# Reading the Interface Between a Minibinder and Ribosomal Protein uL22

The surface this binder covers is made of two short stretches of helix and the loops around them, with exposed aromatic and aliphatic side chains among polar groups and accessible backbone. It belongs to large ribosomal subunit protein uL22 from Picrophilus torridus.

The target sequence is: MKGYSIKEFPERSARARIREIDISLKDAVNVAHFLKGMDLDSAKNVLDNVIEKKVPVPYFRYMDSVSHRKGIGPGRYPVKAARAFKKLLEDVSANAEFKGLSDSLEIVHIAVSKGRMIKKYTPKAYGRAGAFFKDLVNLEVVVRESGEE

The starting design, a minibinder of 67 residues, is: NSLEKLVKQLLKYLKRARRKLREALEGDASDEEREEAAMMFELRIAGYKYALEALKRQIAEEEHHHH

Here is the predicted structure of the unmutated complex.
């Protein structure tokens, strides 16, 4: 069970993860918050609409590290992160089918963690490459059979 | 219509998130735990409202083009 942020997995559940993916950590965190508590099919549909820039994802807006006063910023369309979460949800759907779970599945856990740091180089118009460091991202999801339908 | 089905589901999620927010604020929790719960549910509520507003516009635009 190492690598998942929850300690116990529900009965009649399936899980999936993607490790060390090159997407924005901020984008991934806000997408995950948006998807929490949705059923699996609705989450996939929402992500398709985010990718098509029809449905925005809400973002937290923080004033500073001392303030606990948080606002909701304007919606954004993090297409790269949305595609990654779509892949994650497709993986968990396949795992659920393999385990013989029903088609009625609900997201009970979805989380983002910081992965390895990599060194990257920016191409520069003046022929000088700049180096910077980027954190890769880990995604995880757990779904269970829904009691509603 | 698949957009209308998604709207119905988002309205259900919105109602549930509002209920969960009220339950968290009325619970026997510390002020910091209540603030954290409120933040999480407020983000979900805002997201459902953004999505509903966007989908409502999309449905209205498609009706004008088809009728």
């Amino acid at each position: 069970m190492k690598g998942y942020s929850i300690k116990e997995f529900p009965e009649r559940s399936a899980r999936a993860r993607i490790r060390e993916i090159d997407i924005s950590l901020k984008d991934a965190v806000n997408v995950a918050h948006f998807l929490k508590g949705m059923d699996l099919d609705s989450a996939k549909n929402v992500l398709d609409n985010v990718i098509e820039k029809k449905v925005p994802v809400p973002y937290f807006r923080y004033m500073d590290s001392v303030s606990h006063r948080k606002g909701i910023g304007p919606g954004r369309y993090p297409v790269k992160a949305a595609r990654a979460f779509k892949k994650l949800l497709e993986d968990v759907s396949a795992n659920a089918e393999f385990k013989g779970l029903s088609d009625s599945l609900e997201i009970v856990h979805i989380a983002v963690s910081k992965g390895r740091m990599i060194k990257k180089y920016t191409p520069k118009a003046y022929g000088r490459a700049g180096a910077f460091f980027k954190d890769l991202v880990n995604l995880e999801v757990v779904v269970r059979e829904s009691g509603e339908e | 219509n698949s957009l209308e089905k998604l709207v119905k589901q988002l309205l259900k999620y919105l109602k549930r998130a509002r209920r969960k927010l009220r339950e968290a604020l009325e619970g026997d929790a510390s002020d910091e735990e209540r603030e954290e719960a409120a933040m999480m549910f407020e983000l979900r509520i805002a997201g459902y409202k953004y999505a509903l507003e966007a989908l409502k516009r999309q449905i209205a635009e498609e009706e004008h083009h088809h009728h």

Nothing here is measured at the bench: the structures and all effects on binding are a model's predictions.

Two binder helices face the target. On the first, L6 lies against target N45 and V46, while Y13 and R16 meet the stretch from target G37 to S42. The second crosses target H33 and F34 and reaches the loops that carry P58, F60 and I72. Each candidate makes a substitution in the incumbent, the best design so far, and is compared with it. Substitutions are always in the binder.

## Where the binder meets the target's loops

What does M39Q, on the second helix, do to the design? The candidate ranks worse. Methionine lies against target F60 and K70, whereas the glutamine variant cannot be placed on the target with confidence. The side chains are similar in length, so the likely difference is chemical: a thioether suits an aromatic ring and the hydrocarbon stem of a lysine better than a polar amide does.

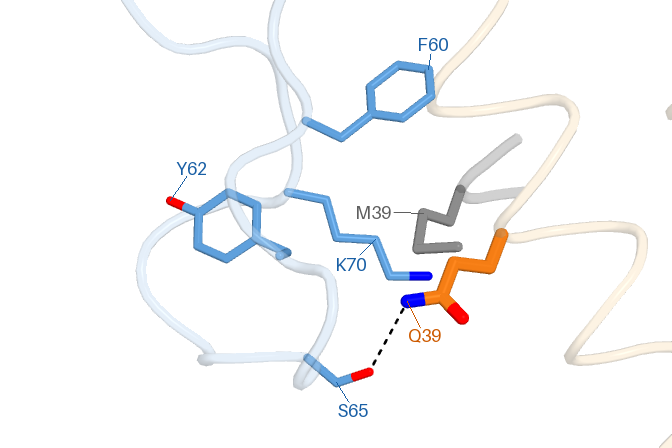
M39Q near target F60, Y62, S65 and K70, with the old side chain in gray, the new one in orange and the target's residues in blue. Dashes in these pictures mark polar contacts in a single prediction; the text goes by what most predictions agree on, which may be fewer bonds.

How does A54L fare, farther along the same helix? It is predicted to bind far more weakly. Alanine only grazes target K54, V55 and P56, and with leucine no reliable binding arrangement emerges. Light contact need not mean spare room, and this loop may pass too close to admit a larger side chain.

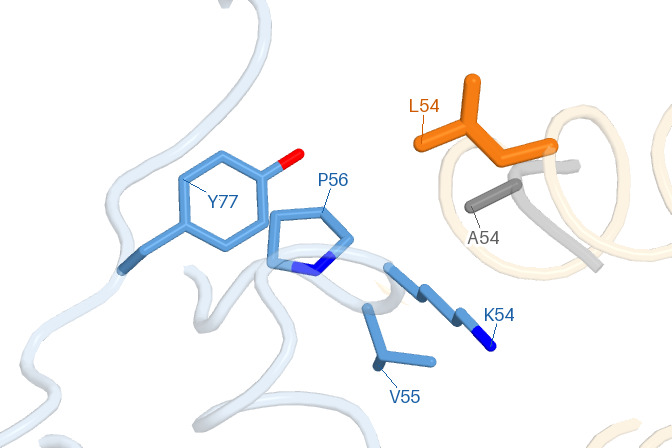
A54L with target K54, V55, P56 and Y77.

What happens when R16S shortens a side chain on the first helix? The ranking hardly moves, and the starting design remains the incumbent. Arginine donates a hydrogen bond to the backbone of target G37, while serine makes no lasting contact with the target. The bond appears to be worth little here, perhaps because water can satisfy the same backbone group.

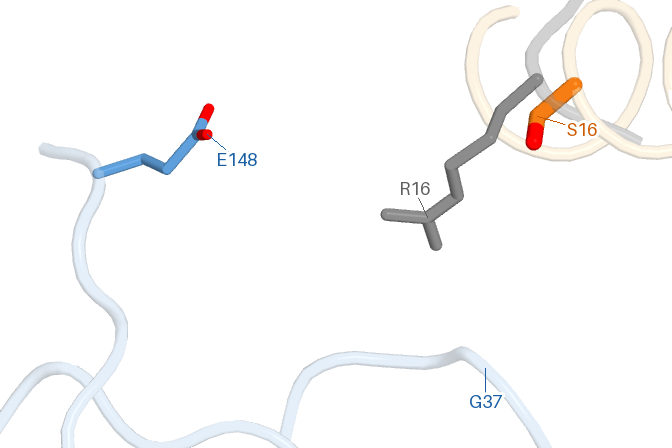
R16S with target G37 and E148.

And what of A54I? This candidate ranks worse than the incumbent. Alanine's light touch on target K54, V55 and P56 gives way to a complex of uncertain geometry. Isoleucine branches next to the backbone and is less at home in a helix, but leucine favors helices and also loses, so added bulk is the simpler explanation for both.

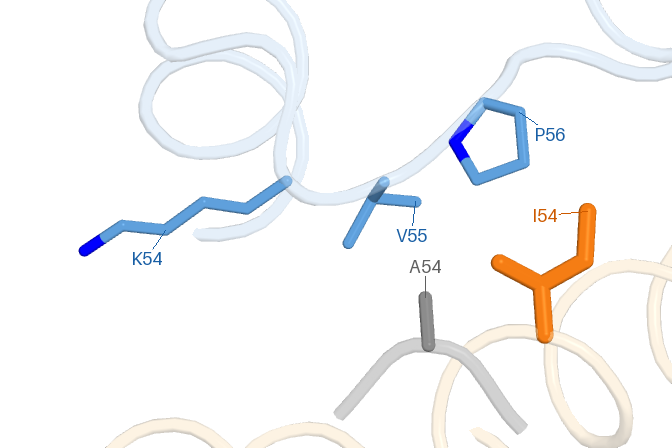
A54I beside target K54, V55 and P56.

## The target's helices and the patch around F34

How does the first helix respond to L6D? Predicted binding becomes weaker. Leucine rests on target N45 and V46, and the aspartate variant finds no convincing placement. A carboxylate is costly to strip of water beside a valine, and aspartate is also a poor helix former. Either effect could contribute.

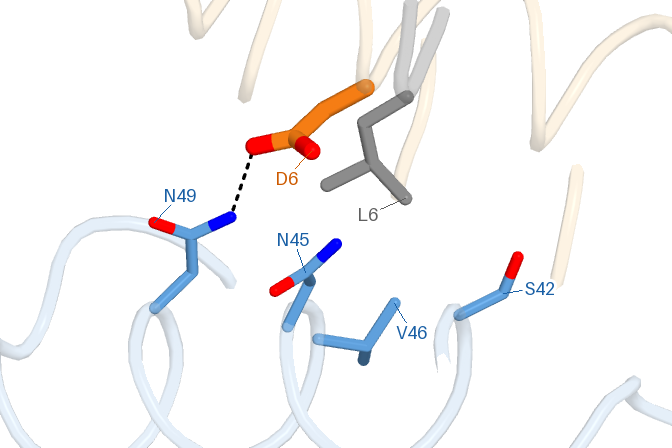
L6D with target S42, N45, V46 and N49.

What follows from G47E, on the second helix? The candidate is predicted to bind far more tightly, and it becomes the incumbent. Glycine scarcely reaches target F34 and P58, while glutamate settles against both. Its methylene groups plausibly fill the space that glycine leaves empty, and replacing a flexible glycine may also steady the helix.

The whole binder shifts as well. The backbone of binder S2 gains a hydrogen bond to target N45, L6 reaches target N49, and Q9 meets target S42. Meanwhile, binder R16 loses its bond to target G37, Y48 leaves target F34, and L55 leaves target V55. The gain may therefore owe something to the new seating as well as to the local fit.

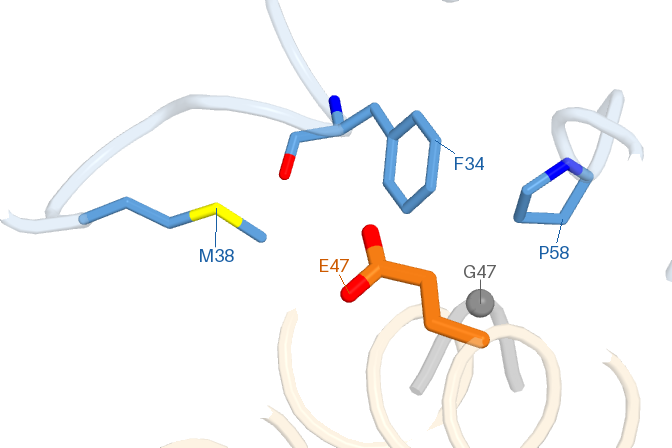
G47E with target F34, M38 and P58.

With E47 carried forward, what does R44K do one turn away? It ranks worse. In the incumbent, arginine hydrogen-bonds to the backbone of target F34 and K36, whereas lysine merely brushes F34. The positive charge is preserved, which suggests that geometry matters: the broad guanidinium group can bridge backbone carbonyls that lysine's amino group cannot easily span.

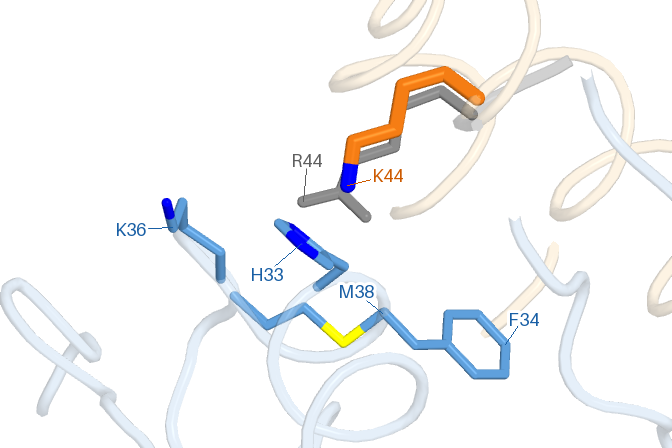
R44K with target H33, F34, K36 and M38.

What comes of exchanging an acid for its amide in E47Q? The design is expected to bind far more weakly. Glutamate lies against target F34 and P58, but glutamine, with almost the same shape, yields no dependable complex. Filling space and steadying the helix therefore cannot be the whole story at this position. The charge seems to matter, although no salt bridge to the target appears and the contacts do not reveal why.

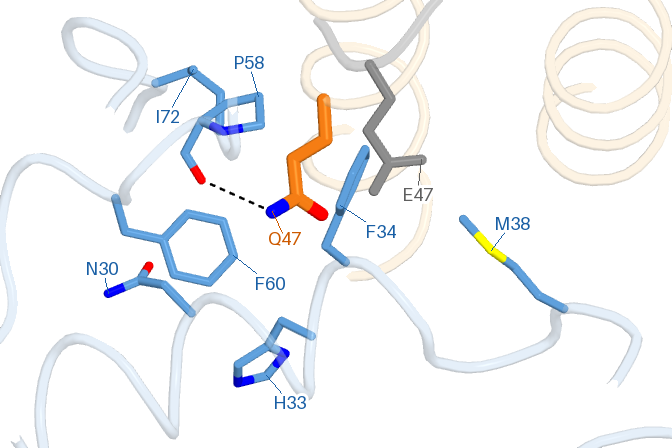
E47Q among target N30, H33, F34, M38, P58, F60 and I72.

Where does L3R, near the binder's amino terminus, leave the design? It ranks far worse. Leucine makes only glancing contact with target N49 and V55, and with arginine the binder's position becomes uncertain. Such faint contacts do not account for so large a drop. Possibly a long, charged side chain fits poorly here, or the leucine helps hold the binder's own helices together.

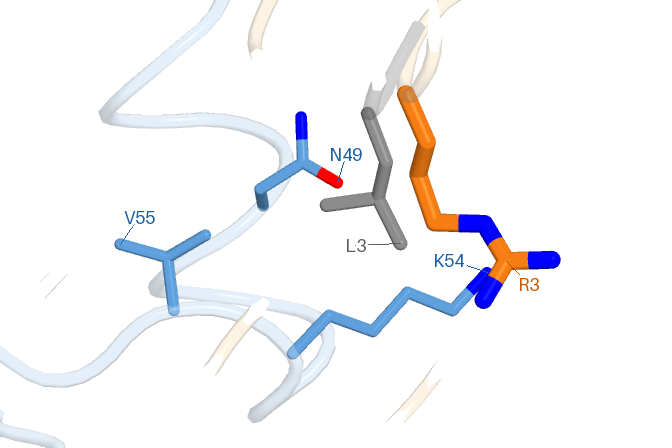
L3R with target N49, K54 and V55.

## Around the target's K36 to D39 loop

What is the effect of Y13H, which changes a ring on the first helix? The candidate is predicted to bind more tightly and takes over as the incumbent. Tyrosine lies against target M38 and S42 and hydrogen-bonds to both the backbone and the side chain of D39. Histidine nestles against M38, D39 and S42 and directs its hydrogen bond to S42.

Nearby, binder R16 regains its bond to the target G37 backbone and adds a salt bridge with D39, while binder Q9 loses a hydrogen bond to target S42. One reading is that the smaller polar ring lets its neighbor R16 engage the loop.

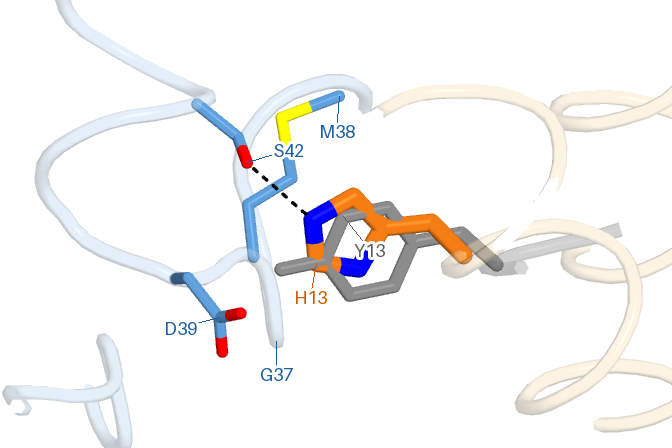
Y13H with target G37, M38, D39 and S42.

Now that the incumbent carries G47E+Y13H, how does R44K turn out? In this setting it ranks far worse. Arginine bonds to the backbone of target F34 and K36 and also leans on M38, while lysine only skims H33.

The change spreads across the interface. Binder L10, H13 and L43 pick up contacts with target F34, G37 and I72, respectively, but L6 comes away from target N45 and N49, and Q9 loses its hydrogen bond to N45. The new contacts apparently do not make up for those lost, and lysine falls short of arginine in both backgrounds.

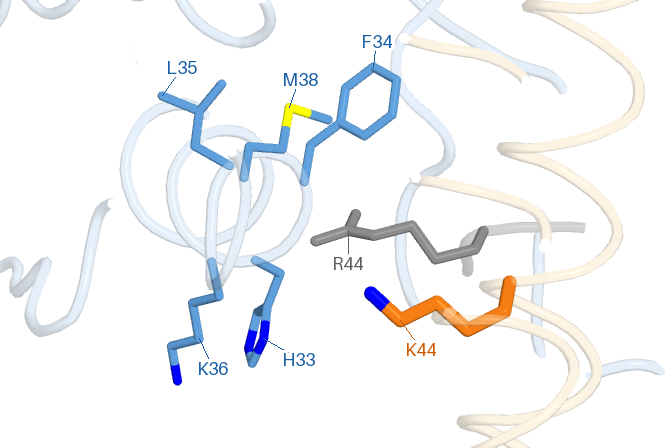
R44K with target H33, F34, L35, K36 and M38.

What about the opposite exchange, K12R, on the first helix? Predicted binding is about the same, so the incumbent keeps its lysine. Both side chains form a salt bridge with target D39, and arginine's extra hydrogen-bonding capacity seems to add nothing at this position.

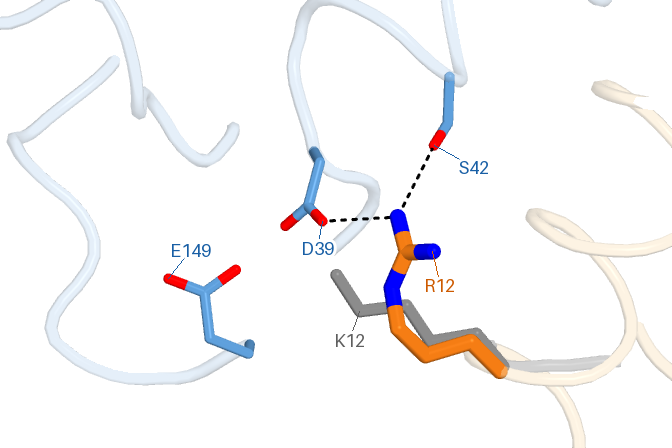
K12R with target D39, S42 and E149.

How does the same position take a large aromatic ring, in K12W? The candidate ranks about level with the incumbent and is not adopted. The salt bridge with target D39 disappears, and tryptophan makes only marginal contact with target E149. Binder K5 gains a salt bridge with target D41, and Q9 a hydrogen bond to target S42. Binder H13 gives up its packing on D39 and S42 and its bond to S42, bonding to D39 instead. These polar contacts appear able to rearrange at little net cost.

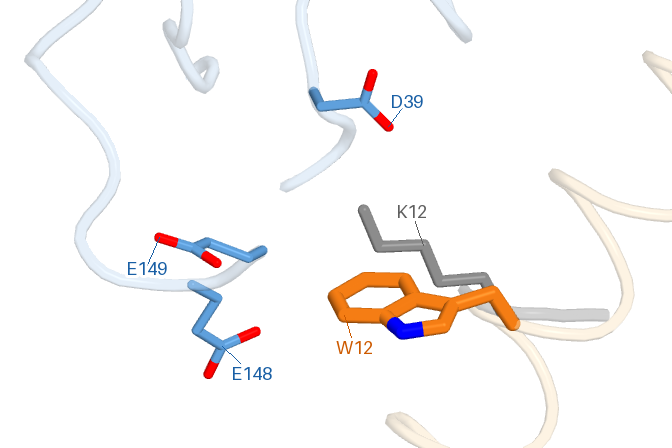
K12W with target D39, E148 and E149.

## The nonpolar patch and its polar borders

What does L43F bring to the second helix? It leaves predicted binding essentially unchanged, and leucine stays. Phenylalanine keeps leucine's contacts with target H33, P58 and F60 and extends to I72. Binder E36 trades its salt bridge with target K36 for a hydrogen bond to H33, M39 gains contact with target K70, and E42 loses its salt bridge with target R69. The patch accommodates either hydrophobic side chain, and the gains and losses may simply cancel.

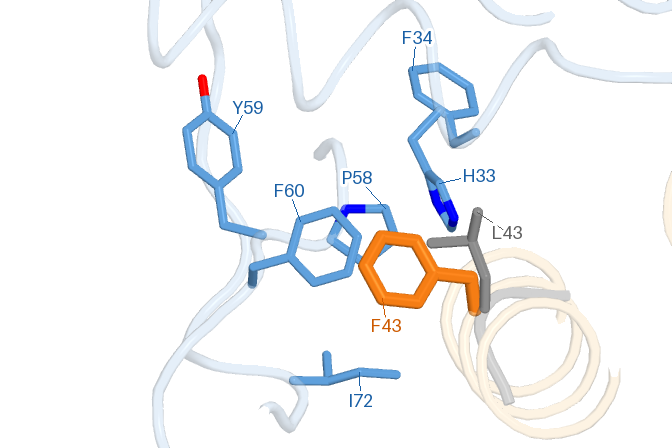
L43F among target H33, F34, P58, Y59, F60 and I72.

How does K5R, early in the first helix, compare? It ranks about the same, and the incumbent stands. Lysine hardly reaches target N45, whereas arginine lies against it. A contact made by a flexible, probably exposed side chain may return little more than it costs to hold that side chain still.

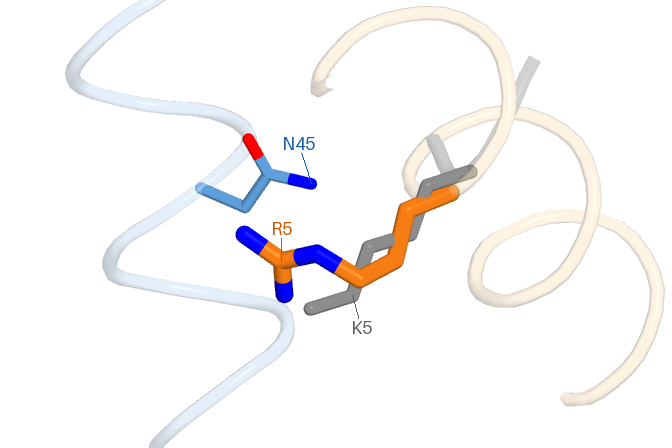
K5R beside target N45.

What happens when R44E reverses a charge on the second helix? The model predicts far weaker binding. Arginine's bonds to the backbone of target F34 and K36 and its contact with M38 give way to a complex with no trustworthy arrangement. Glutamate cannot donate hydrogen bonds to carbonyl oxygens and would likely repel them. Taken with the lysine results, this points to a need for arginine's particular reach and spread of donors.

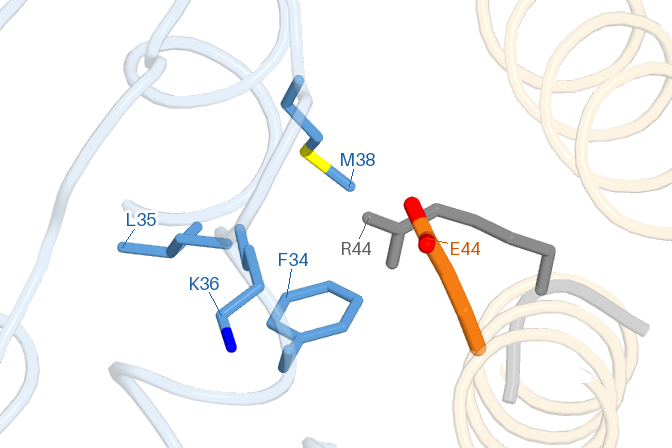
R44E laid onto the earlier design's pose, with target F34, L35, K36 and M38.

And E36H, two turns earlier on that helix? There is no appreciable change in rank, so glutamate is retained. Its salt bridge with target K36 dwindles to a slight touch from histidine, while binder E47 gains contact with target V46. The bridge seems dispensable, as ion pairs exposed to water often are.

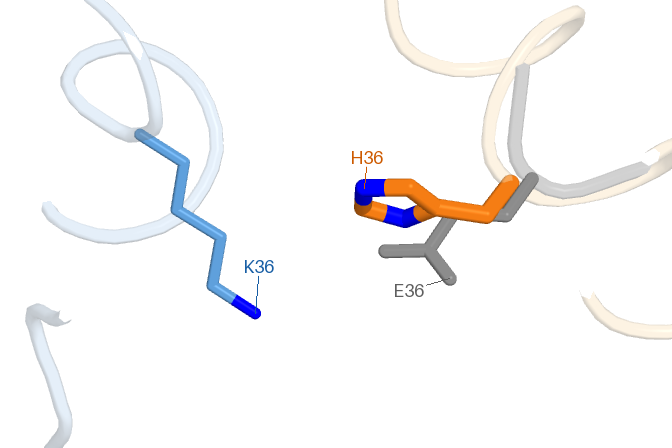
E36H beside target K36.

What does H13F do on the first helix? The candidate is predicted to bind far more weakly. Phenylalanine still lies against target M38 and S42, but it lacks histidine's contact with D39 and its hydrogen bond to S42. Binder R16 loses its links to target G37 and D39, and binder E42 loses its salt bridge with target R69. Tyrosine and histidine can both hydrogen-bond to this part of the target and phenylalanine cannot, so the position probably needs polarity as well as a ring.

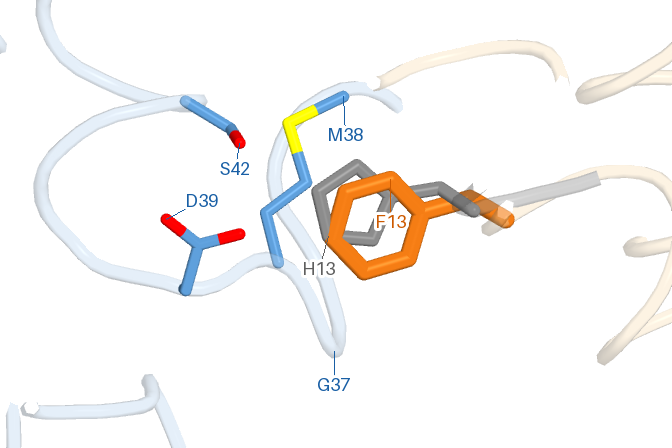
H13F with target G37, M38, D39 and S42.

## The whole interface

The best design overall carries G47E+Y13H. It ranks far better than the starting design, and its interface is predicted with confidence.

Its sequence is: NSLEKLVKQLLKHLKRARRKLREALEGDASDEEREEAAMMFELRIAEYKYALEALKRQIAEEEHHHH

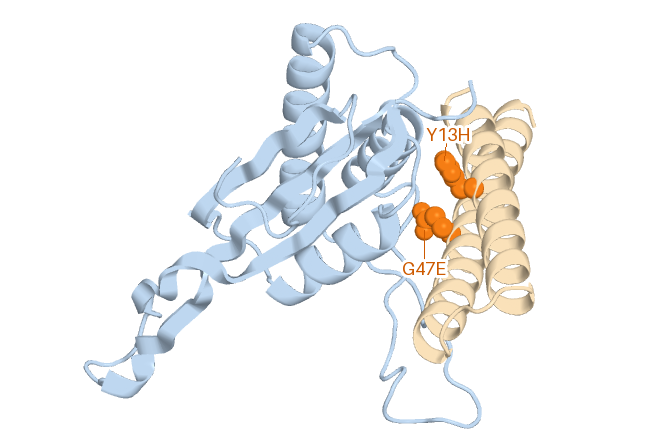
The whole final complex, with the target in pale blue, the binder in pale orange and the side chains that differ from the start, H13 and E47, as orange spheres.

What, then, does this target want from a binder? On the second helix, the predictions favor glutamate at position 47, against target F34 and P58, and arginine at 44, bonded to the backbone of target F34 and K36. Around them they favor nonpolar contact: methionine over glutamine at 39, and either leucine or phenylalanine at 43, against target H33, P58 and F60. Binder A46 on target I72 and Y50 on target P56, P58 and G75 complete this face, although no candidate tests them.

On the first helix, the predictions favor a compact, hydrogen-bonding ring at 13, with histidine preferred beside target M38, D39 and S42. They also favor keeping leucine at 6, against target N45, V46 and N49, and at 3. Binder positions 5, 12 and 36 tolerate the substitutions tried. So does 16, though it is tested only before its salt bridge with target D39 forms.

The predictions disfavor aspartate at 6, arginine at 3, phenylalanine at 13, a reversed charge at 44 and bulky replacements for alanine at 54. They also warn against assuming that a close chemical relative will serve: lysine and arginine are interchangeable at 12, yet lysine at 44 and glutamine at 47 are each expected to weaken binding.